The target is an SCP domain-containing protein from Strongyloidea, and the sequence used here may be just one domain of it. The site spans the face of a helix, the neighbouring strands and loops, and the N-terminal segment. Nothing here comes from a binding experiment: structures and outcomes alike are computed predictions.

Target sequence: MYRMKYDCGAESYAQQSVANCRRTELPAYATGGHKQNLFVLNLAYANPKAVIHYALSQWWSQLARFGMRSNMMFYQSEYHRGARNVLKWAKMAWWNNRRVGCTVKNCGSFYLVSCMYSPGGLYVNQHVYRIAAVCSGCPHGQCDGQALCRW

Starting design, a 70-residue minibinder: DEESFNFEFRLFLKRVDVLEKNNLTPEQQIELFAEMLEAIEKAEEKGLSEEEIEKILDEVEEEFLERVRQ

Here is the predicted structure of the unmutated complex.
């Protein structure tokens, strides 16, 4: 998160992905090289920006709730964890993420939140991020202890 | 803008552990975030620093949790 720049191009792809109120992510070939997270909130009334932050918090919390191998290596088996997967978190935390854009769509009885990351993961047999360099890559040694840099 | 987006993300991600520990419903979490967004907007209109905004949000969170526990 701290290492990404907000990008209007990525936001435009996020907007396209929810325009029809489809409840499923776009196929990979339709995202312009972006990697997508999609969240469905079954509520009729909510502050849209708060819904975006709620979706981000839910995706991010997958690591604490469901766990990941301590070496942070992304194996094929990560796709086979069903409801206890960490795929949304991994999309956000991927070491090469440089750009992000998000949108929220009011679909009447539900909200959709879509975020697009670029270049992004996921890639089997790569680290989500490297443990040995957790704070060493942060500007001025700033780090929150959760593998996030302060900007 | 980019700096505001990153600042907001950092502030809201900081809340993840507290929200999980207090077993807030989805509606309660969204309401807290809406209150925090309103506080950020007002603080920015006053020209408050990022450090002052962080302190205000910590207070908003604390007060919200007190209301929920009633």
């Amino acid at each position: 998160m701290y290492r990404m720049k907000y990008d209007c191009g990525a936001e435009s792809y996020a907007q396209q992905s929810v325009a029809n109120c489809r409840r499923t992510e776009l196929p990979a070939y339709a995202t312009g090289g972006h990697k997508q997270n999609l969240f469905v909130l079954n509520l009729a009334y909510a502050n849209p920006k708060a819904v975006i932050h709620y979706a981000l918090s839910q995706w991010w919390s997958q690591l604490a709730r469901f766990g990941m191998r301590s070496n942070m290596m992304f194996y094929q088996s990560e796709y086979h964890r069903g409801a206890r997967n960490v795929l949304k978190w991994a999309k956000m935390a991927w070491w090469n993420n440089r750009r992000v854009g998000c949108t929220v769509k009011n679909c009447g009885s539900f909200y959709l939140v879509s975020c697009m990351y670029s270049p992004g993961g996921l890639y089997v047999n790569q680290h989500v991020y490297r443990i040995a360099a957790v704070c060493s890559g942060c500007p001025h040694g700033q780090c929150d202890g959760q593998a996030l840099c302060r900007w | 803008d980019e700096e505001s987006f990153n600042f907001e993300f950092r502030l809201f991600l900081k809340r993840v552990d507290v929200l999980e520990k207090n077993n807030l419903t989805p509606e309660q979490q969204i309401e807290l975030f809406a209150e925090m967004l309103e506080a950020i907007e007002k603080a920015e209109e006053k020209g408050l620093s990022e450090e002052e905004i962080e302190k205000i949000l910590d207070e908003v969170e604390e007060e919200f949790l007190e209301r929920v526990r009633q």

The binder meets the site with two helices. From the first, Phe5 lies against the target's Tyr6 and Val100, while Phe9, Phe12 and Leu13 reach its Leu56, His53 and Trp60, respectively. The binder's Glu8 forms a salt bridge with target Lys49. From the second helix, Ile30, Phe33 and Leu37 cover target Leu41 and the stretch from Lys49 to Ser57. Each step makes swaps in the incumbent, the best design so far, and is judged against it.

Step 1 changes proline 26 to alanine and alanine 34 to methionine, and is predicted to be harmless, with no real gain. Ala26 keeps the proline's contact with the target's Tyr54. The longer Met34 still meets target Asn47 and extends to Ala50, so there appears to be room here. The starting design remains the incumbent.

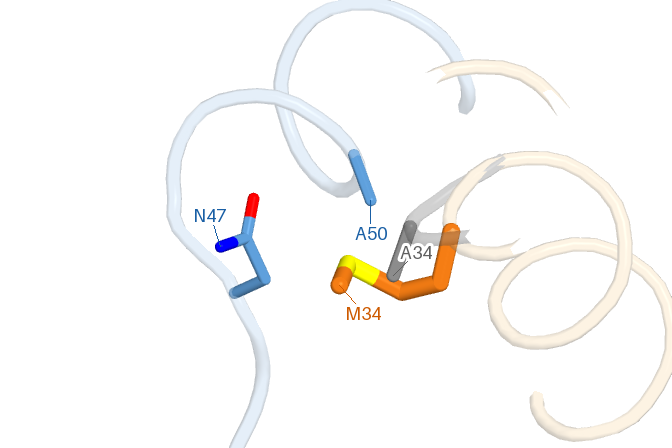
Alanine 34 to methionine beside target Asn47 and Ala50, with the old side chain gray, the new one orange and target residues blue. Throughout, dashed lines are the polar contacts of just the one model drawn; only those that persist from model to model count as bonds in the text.

Step 2, isoleucine 30 to serine with alanine 34 to valine, is predicted to be very harmful. The variant cannot be placed reliably on the target. Ile30 had rested against target Leu41 and Tyr54, a hydrophobic patch that a small, polar serine would cover poorly. Valine, an indifferent helix former, may add to the damage beside target Asn47.

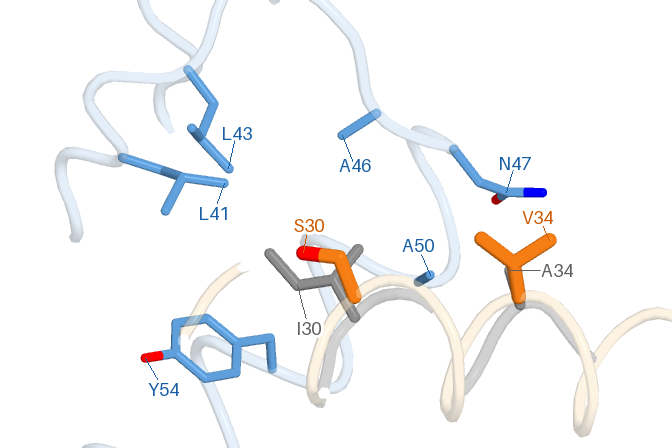
Isoleucine 30 to serine and alanine 34 to valine, overlaid on the incumbent's pose near target Leu41, Asn47, Ala50 and Tyr54.

In step 3, swapping isoleucine 30 to threonine and leucine 37 to isoleucine is also predicted to be very harmful. Again no dependable pose emerges. Threonine keeps isoleucine's branching but is shorter and more polar. Ile37 moves a branch closer to the backbone, which could spoil the fit that leucine had with target Lys49, Ala50 and His53.

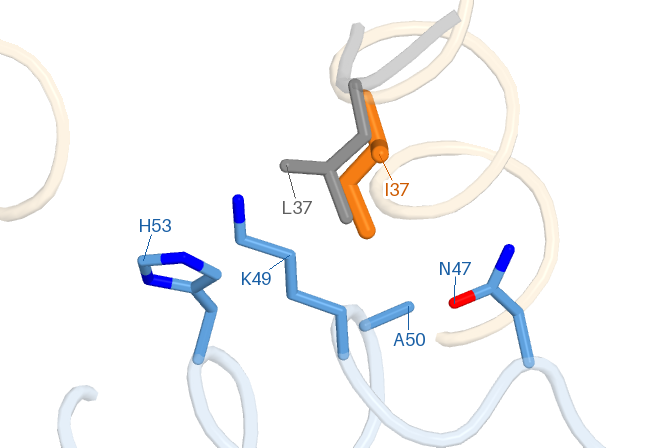
Leucine 37 to isoleucine, overlaid on the incumbent's pose beside target Lys49, Ala50 and His53.

Step 4 pairs glutamate 2 to glutamine with isoleucine 30 to alanine, and the predicted effect is severely harmful. The binder's placement becomes uncertain. Gln2 removes a negative charge next to the target's Lys5, while Ala30 is nonpolar but probably too short to fill the space by target Leu41 and Tyr54.

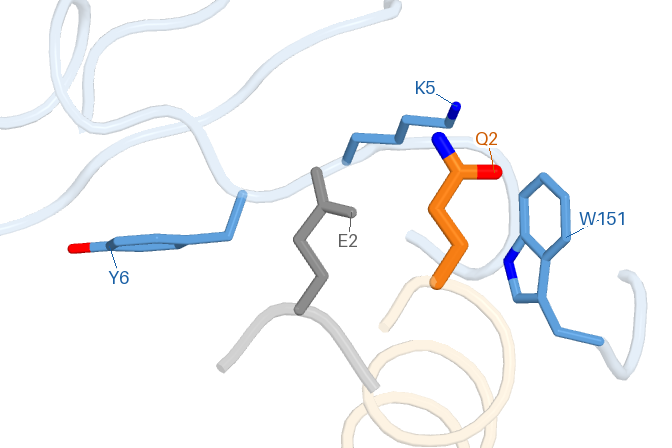
Glutamate 2 to glutamine, superimposed on the incumbent's pose near target Lys5, Tyr6 and Trp151.

Step 5 combines glutamate 2 to glutamine with isoleucine 30 to lysine. It is predicted to be very harmful, and yields no trustworthy pose. Lysine has length but brings a charge to the hydrophobic patch. Replacement of Ile30 is the common thread in the steps since the first, which implicates it, although no variant isolates it.

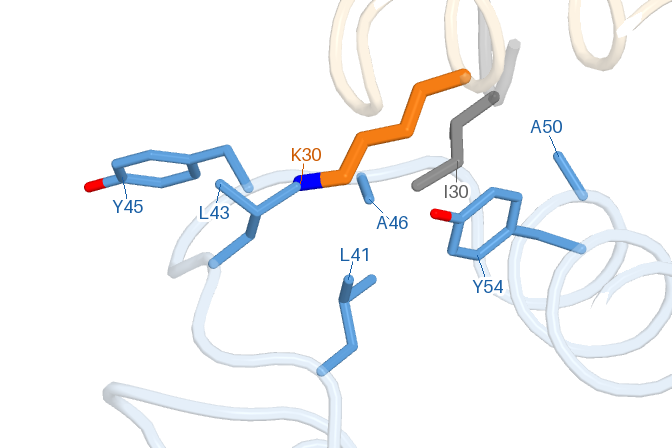
Isoleucine 30 to lysine, superimposed on the incumbent's pose among target Leu41, Leu43, Ala50 and Tyr54.

Step 6, phenylalanine 5 to arginine plus glutamate 20 to lysine, is predicted to be harmful. Arg5 stays against the target's Tyr6 and forms a salt bridge with its Glu11, but gives up Val100. Lys20 only grazes target Arg65, which the glutamate had contacted. Lost hydrophobic contact and the approach of like charges could each outweigh the new bridge.

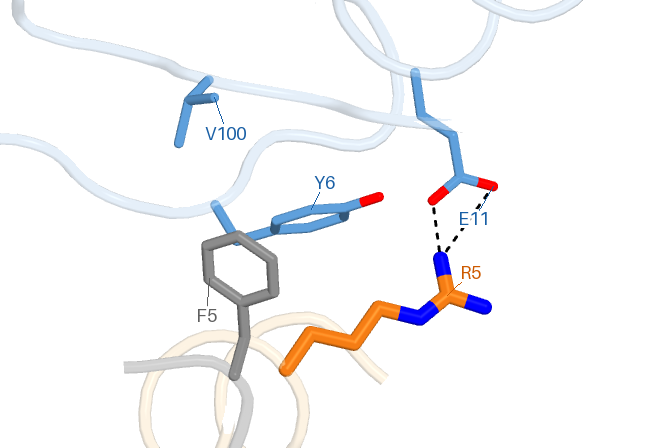
Phenylalanine 5 to arginine, with target Tyr6, Glu11 and Val100.

Swapping arginine 10 to glutamine and phenylalanine 33 to valine, in step 7, is predicted to be strongly harmful. Arg10 had no stable contact, and Gln10 merely brushes the target. Phe33, however, had spanned target Ala50, His53, Tyr54 and Ser57, whereas valine reaches only Ala50. The binder's Pro26 also leaves Tyr54. Losing the broad ring is the likelier cause.

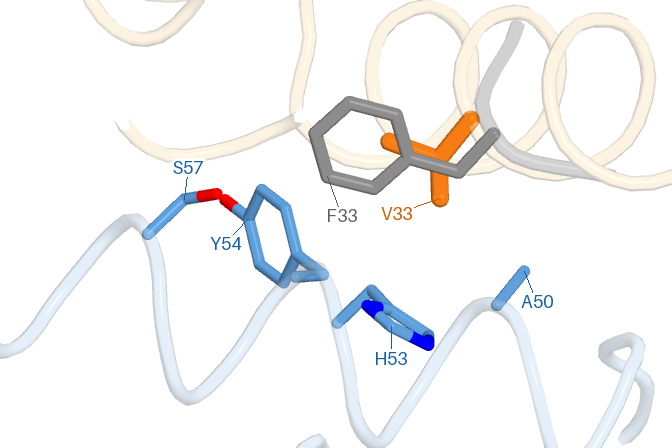
Phenylalanine 33 to valine, facing target Ala50, His53, Tyr54 and Ser57.

Step 8 changes glutamate 2 to glycine and proline 26 to alanine, a pair predicted to be harmless but no improvement. Gly2 gives up the target's Lys5 and only skims its Tyr6, while Ala26 retains Tyr54. Glu2 thus seems dispensable, which strengthens the case against the position 30 swaps in steps 4 and 5.

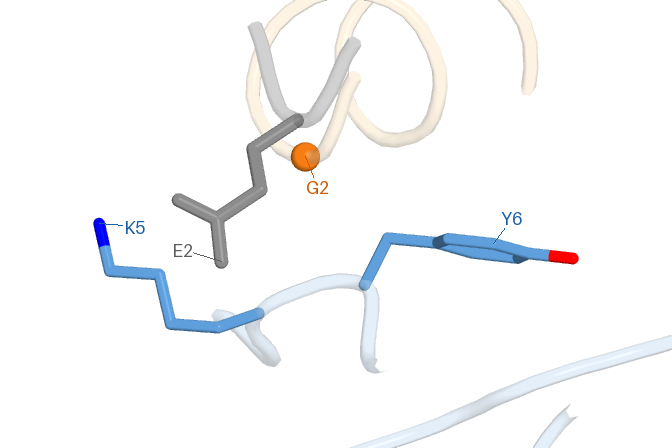
Glutamate 2 to glycine, near target Lys5 and Tyr6.

In step 9, phenylalanine 9 to aspartate with leucine 37 to tryptophan is predicted to be harmless, leaving the design about level. Asp9 largely loses the ring's contacts with target Met1 and Leu56, and Trp37 keeps only Lys49. The pose shifts, carrying the binder's Phe5 from target Tyr6 and Val100 to Met4, Trp60 and Met92. That rearrangement may compensate. The starting design is still the incumbent.

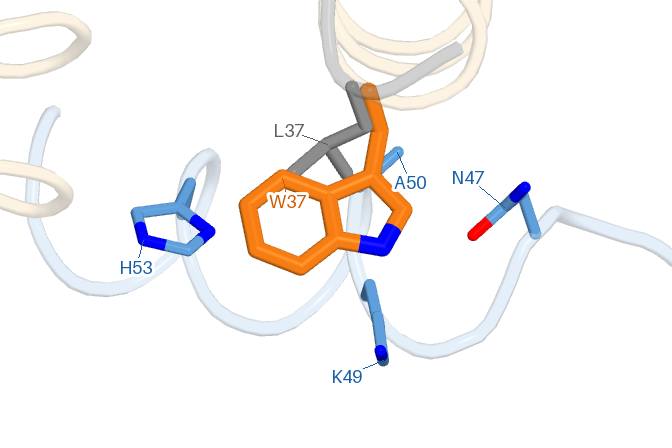
Leucine 37 to tryptophan, with target Asn47, Lys49, Ala50 and His53.

Step 10 swaps phenylalanine 5 to isoleucine and glutamate 20 to threonine, and is predicted to be very harmful. Neither new residue holds a lasting contact, so their links to target Tyr6, Val100 and Arg65 disappear. The pose moves, and the binder's Phe33 loses target Ser57. Hydrophobicity alone may be insufficient at position 5 without the reach of a ring.

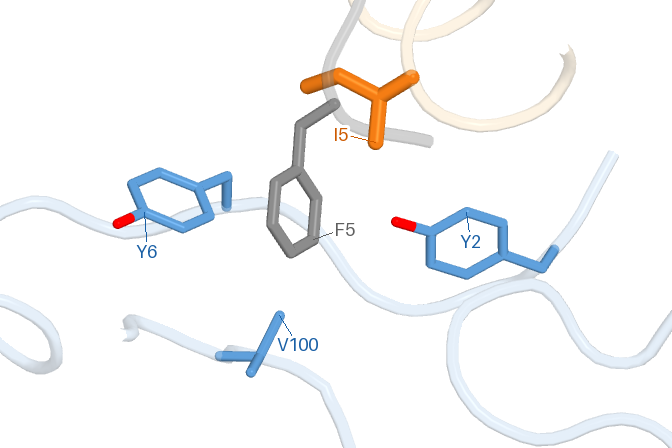
Phenylalanine 5 to isoleucine, with target Tyr2, Tyr6 and Val100.

Step 11, asparagine 6 to phenylalanine with lysine 42 to glutamate, is predicted to be helpful. Asn6 had made a hydrogen bond to the backbone of target Met4. Phe6 instead nestles against target Met4, Lys5, Tyr6 and Val100. The binder's Phe5 trades Val100 for Leu56 and Cys102, and its Phe9 gains Trp60. Position 42 has no stable target contact before or after, so the wider nonpolar coverage is the more plausible, though unisolated, explanation. Both swaps enter the new incumbent.

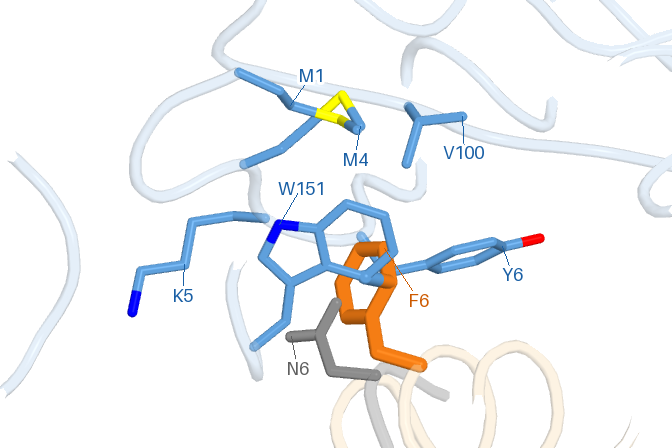
Asparagine 6 to phenylalanine, among target Met4, Lys5, Tyr6, Val100 and Trp151.

Step 12 returns phenylalanine 6 to asparagine and changes isoleucine 30 to leucine. The prediction is that this is very harmful. Asn6 hardly reaches target Met4, and the binder's Phe5 and Phe9 lose Leu56 and Trp60, respectively. Leu30 keeps target Leu41, Ala50 and Tyr54 and adds Val51, although the binder's Glu27 leaves Leu43. The reversal probably explains part of the drop, and leucine's different shape may contribute.

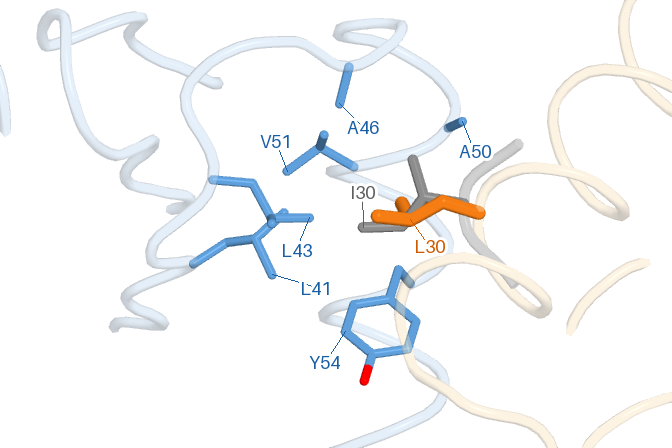
Isoleucine 30 to leucine, with target Leu41, Ala50, Val51 and Tyr54.

For step 13, phenylalanine 12 to tyrosine with leucine 37 to valine, the predicted effect is harmful. Tyr12 still meets the target's His53, and Val37 its Lys49 and Ala50. Elsewhere, the salt bridge to Lys49 passes from the binder's Glu8 to its Glu41, while Pro26 loses target Tyr54 and Ile30 loses Ala50. The helices may seat less well, but the swapped residues' own contacts do not explain the decline.

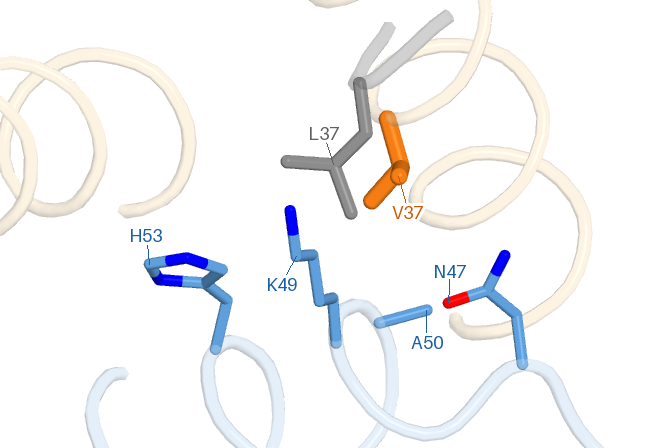
Leucine 37 to valine, beside target Lys49, Ala50 and His53.

Step 14 changes phenylalanine 6 to glutamate and glutamate 20 to glutamine, and is predicted to be harmless, with no net gain. Glu6 loses target Met4 and Val100, but stays against Lys5 and Tyr6 and hydrogen-bonds to the Tyr6 backbone. Gln20 settles against target Ser61, where glutamate had only skimmed Gln58 and Arg65. A polar interaction may therefore substitute for the ring at position 6. The incumbent keeps Phe6 and Glu20.

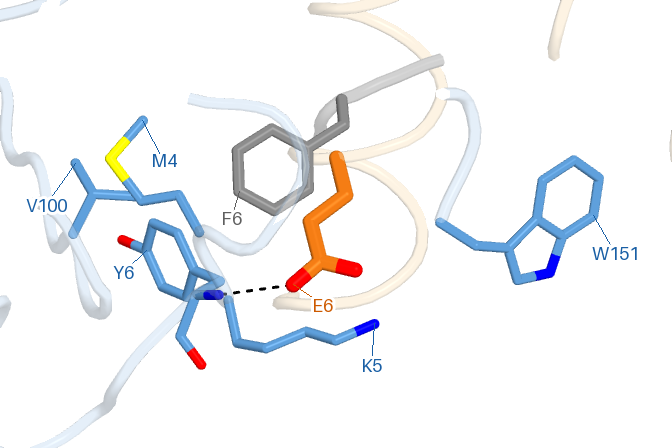
Phenylalanine 6 to glutamate, with target Met4, Lys5, Tyr6 and Val100.

In step 15, glutamate 2 to proline with phenylalanine 7 to arginine is predicted to be helpful. Pro2 touches the target's Tyr6, as glutamate did in the incumbent, and position 7 makes no stable target contact either way. The binder's Glu8 gains target His53 and its Leu13 takes over Ser57 from Val16, although its Arg10 approaches the like-charged target Arg3. The benefit may be indirect, since proline suits the start of a helix and arginine suits an exposed position better than phenylalanine. Both swaps are carried into the new incumbent.

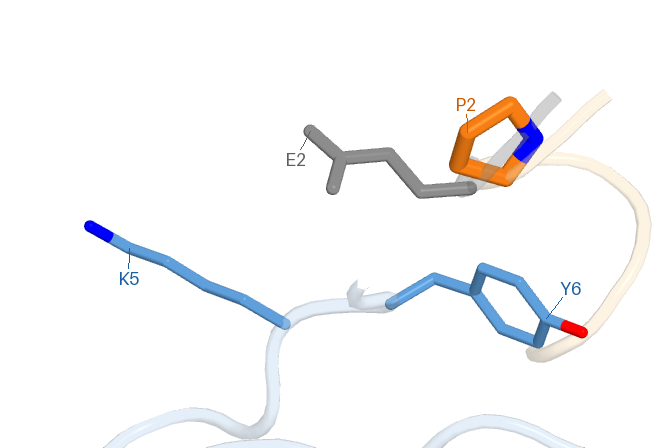
Glutamate 2 to proline, next to target Lys5 and Tyr6.

Step 16, valine 16 to leucine with phenylalanine 33 to alanine, is predicted to be harmful. Leu16, like valine, makes only glancing contact near target Ser57 and Ser61. Ala33 keeps target Ala50 but loses His53 and Tyr54, much as valine did in step 7. The binder's Leu37 picks up His53 and its Glu41 pairs with Lys49, apparently without making up for the ring.

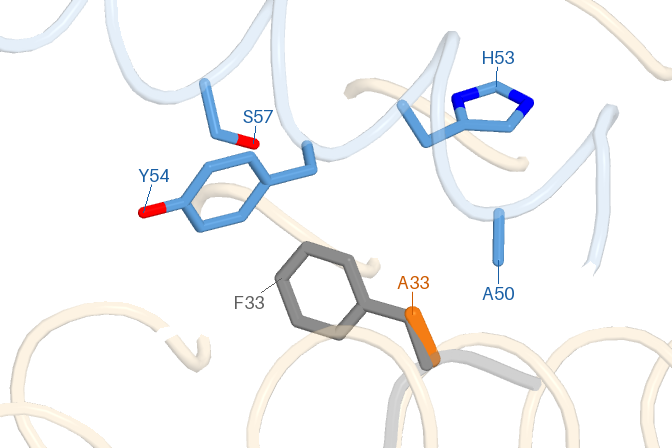
Phenylalanine 33 to alanine, facing target Ala50, His53, Tyr54 and Ser57.

Changing proline 2 to alanine and glutamine 29 to arginine, in step 17, is predicted to be harmful. Ala2 still touches the target's Tyr6 and Arg29 its Tyr54, so the contacts offer no explanation. Losing proline's rigidity or adding a positive charge could be responsible.

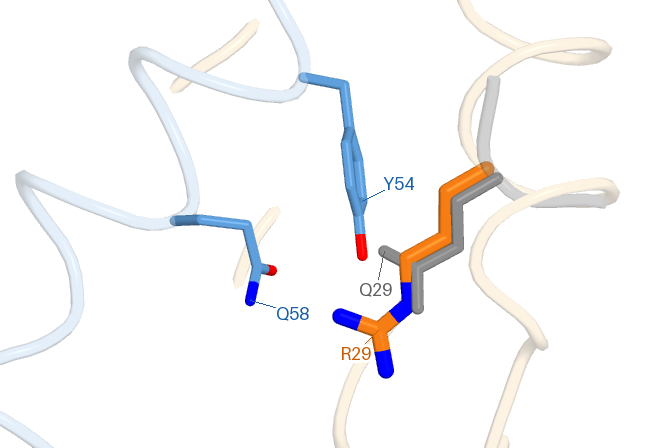
Glutamine 29 to arginine, beside target Tyr54 and Gln58.

Step 18 swaps phenylalanine 12 to tryptophan and glutamate 27 to alanine, with a predicted effect that is very harmful. Phe12 had lain against target His53, whereas the bulkier Trp12 only grazes His53 and Ser57. The binder's Phe9 also loses target Leu148. Ala27 retains target Leu43, so a poor fit of the larger ring is plausible, though loss of the glutamate may matter too.

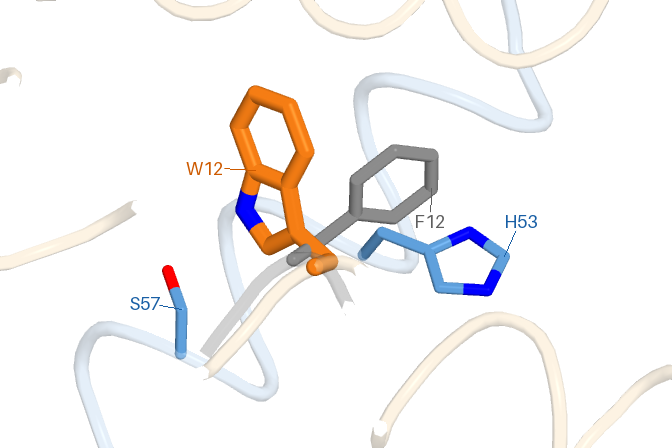
Phenylalanine 12 to tryptophan, with target His53 and Ser57.

The best design overall is that of step 15, which carries Pro2, Phe6, Arg7 and Glu42. It is predicted to be far better than the start, and its interface is modelled with confidence.

Final design: DPESFFREFRLFLKRVDVLEKNNLTPEQQIELFAEMLEAIEEAEEKGLSEEEIEKILDEVEEEFLERVRQ

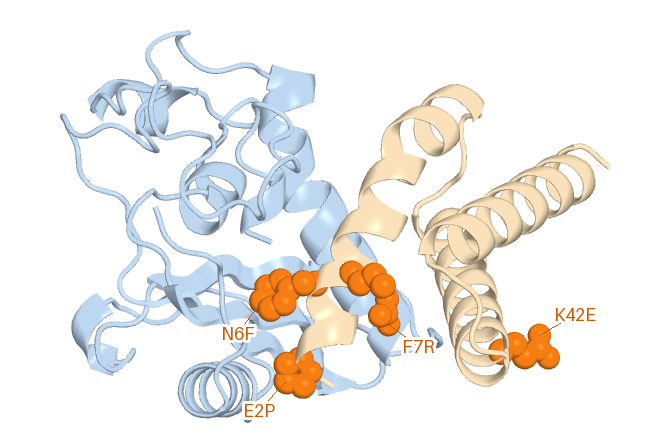
The final complex, with the target pale blue, the binder pale orange and side chains that differ from the start as orange spheres.

For this target, the predictions favor a largely hydrophobic interface carried by both helices, with the caveat that swaps were always tested in pairs. On the first helix, they favor Phe5 against target Tyr6, Leu56 and Cys102, and a residue at position 6 that engages target Lys5 and Tyr6, either phenylalanine or possibly glutamate. The binder's Phe9 and Leu13 cover target Trp60 and Leu148, although an earlier design tolerates Asp9 alongside Trp37 in a shifted pose. Phenylalanine is preferred to larger rings at position 12, against target His53.

On the second helix, the predictions favor isoleucine at position 30, against target Leu41, Ala50 and Tyr54, and an aromatic ring at position 33, across His53 and Tyr54. Leucine suits position 37, beside target Lys49 and Ala50. At the edges, the binder's Glu8 and Glu20 pair with target Lys49 and Arg65, and the combination of Pro2 and Arg7 is favored, while positions 26 and 34 show some latitude.

The predictions weigh against small, polar or charged residues at position 30, small ones at 33, and arginine or isoleucine at 5. More tentatively, they discourage valine or isoleucine at 37 and a positive charge facing the target's Arg65.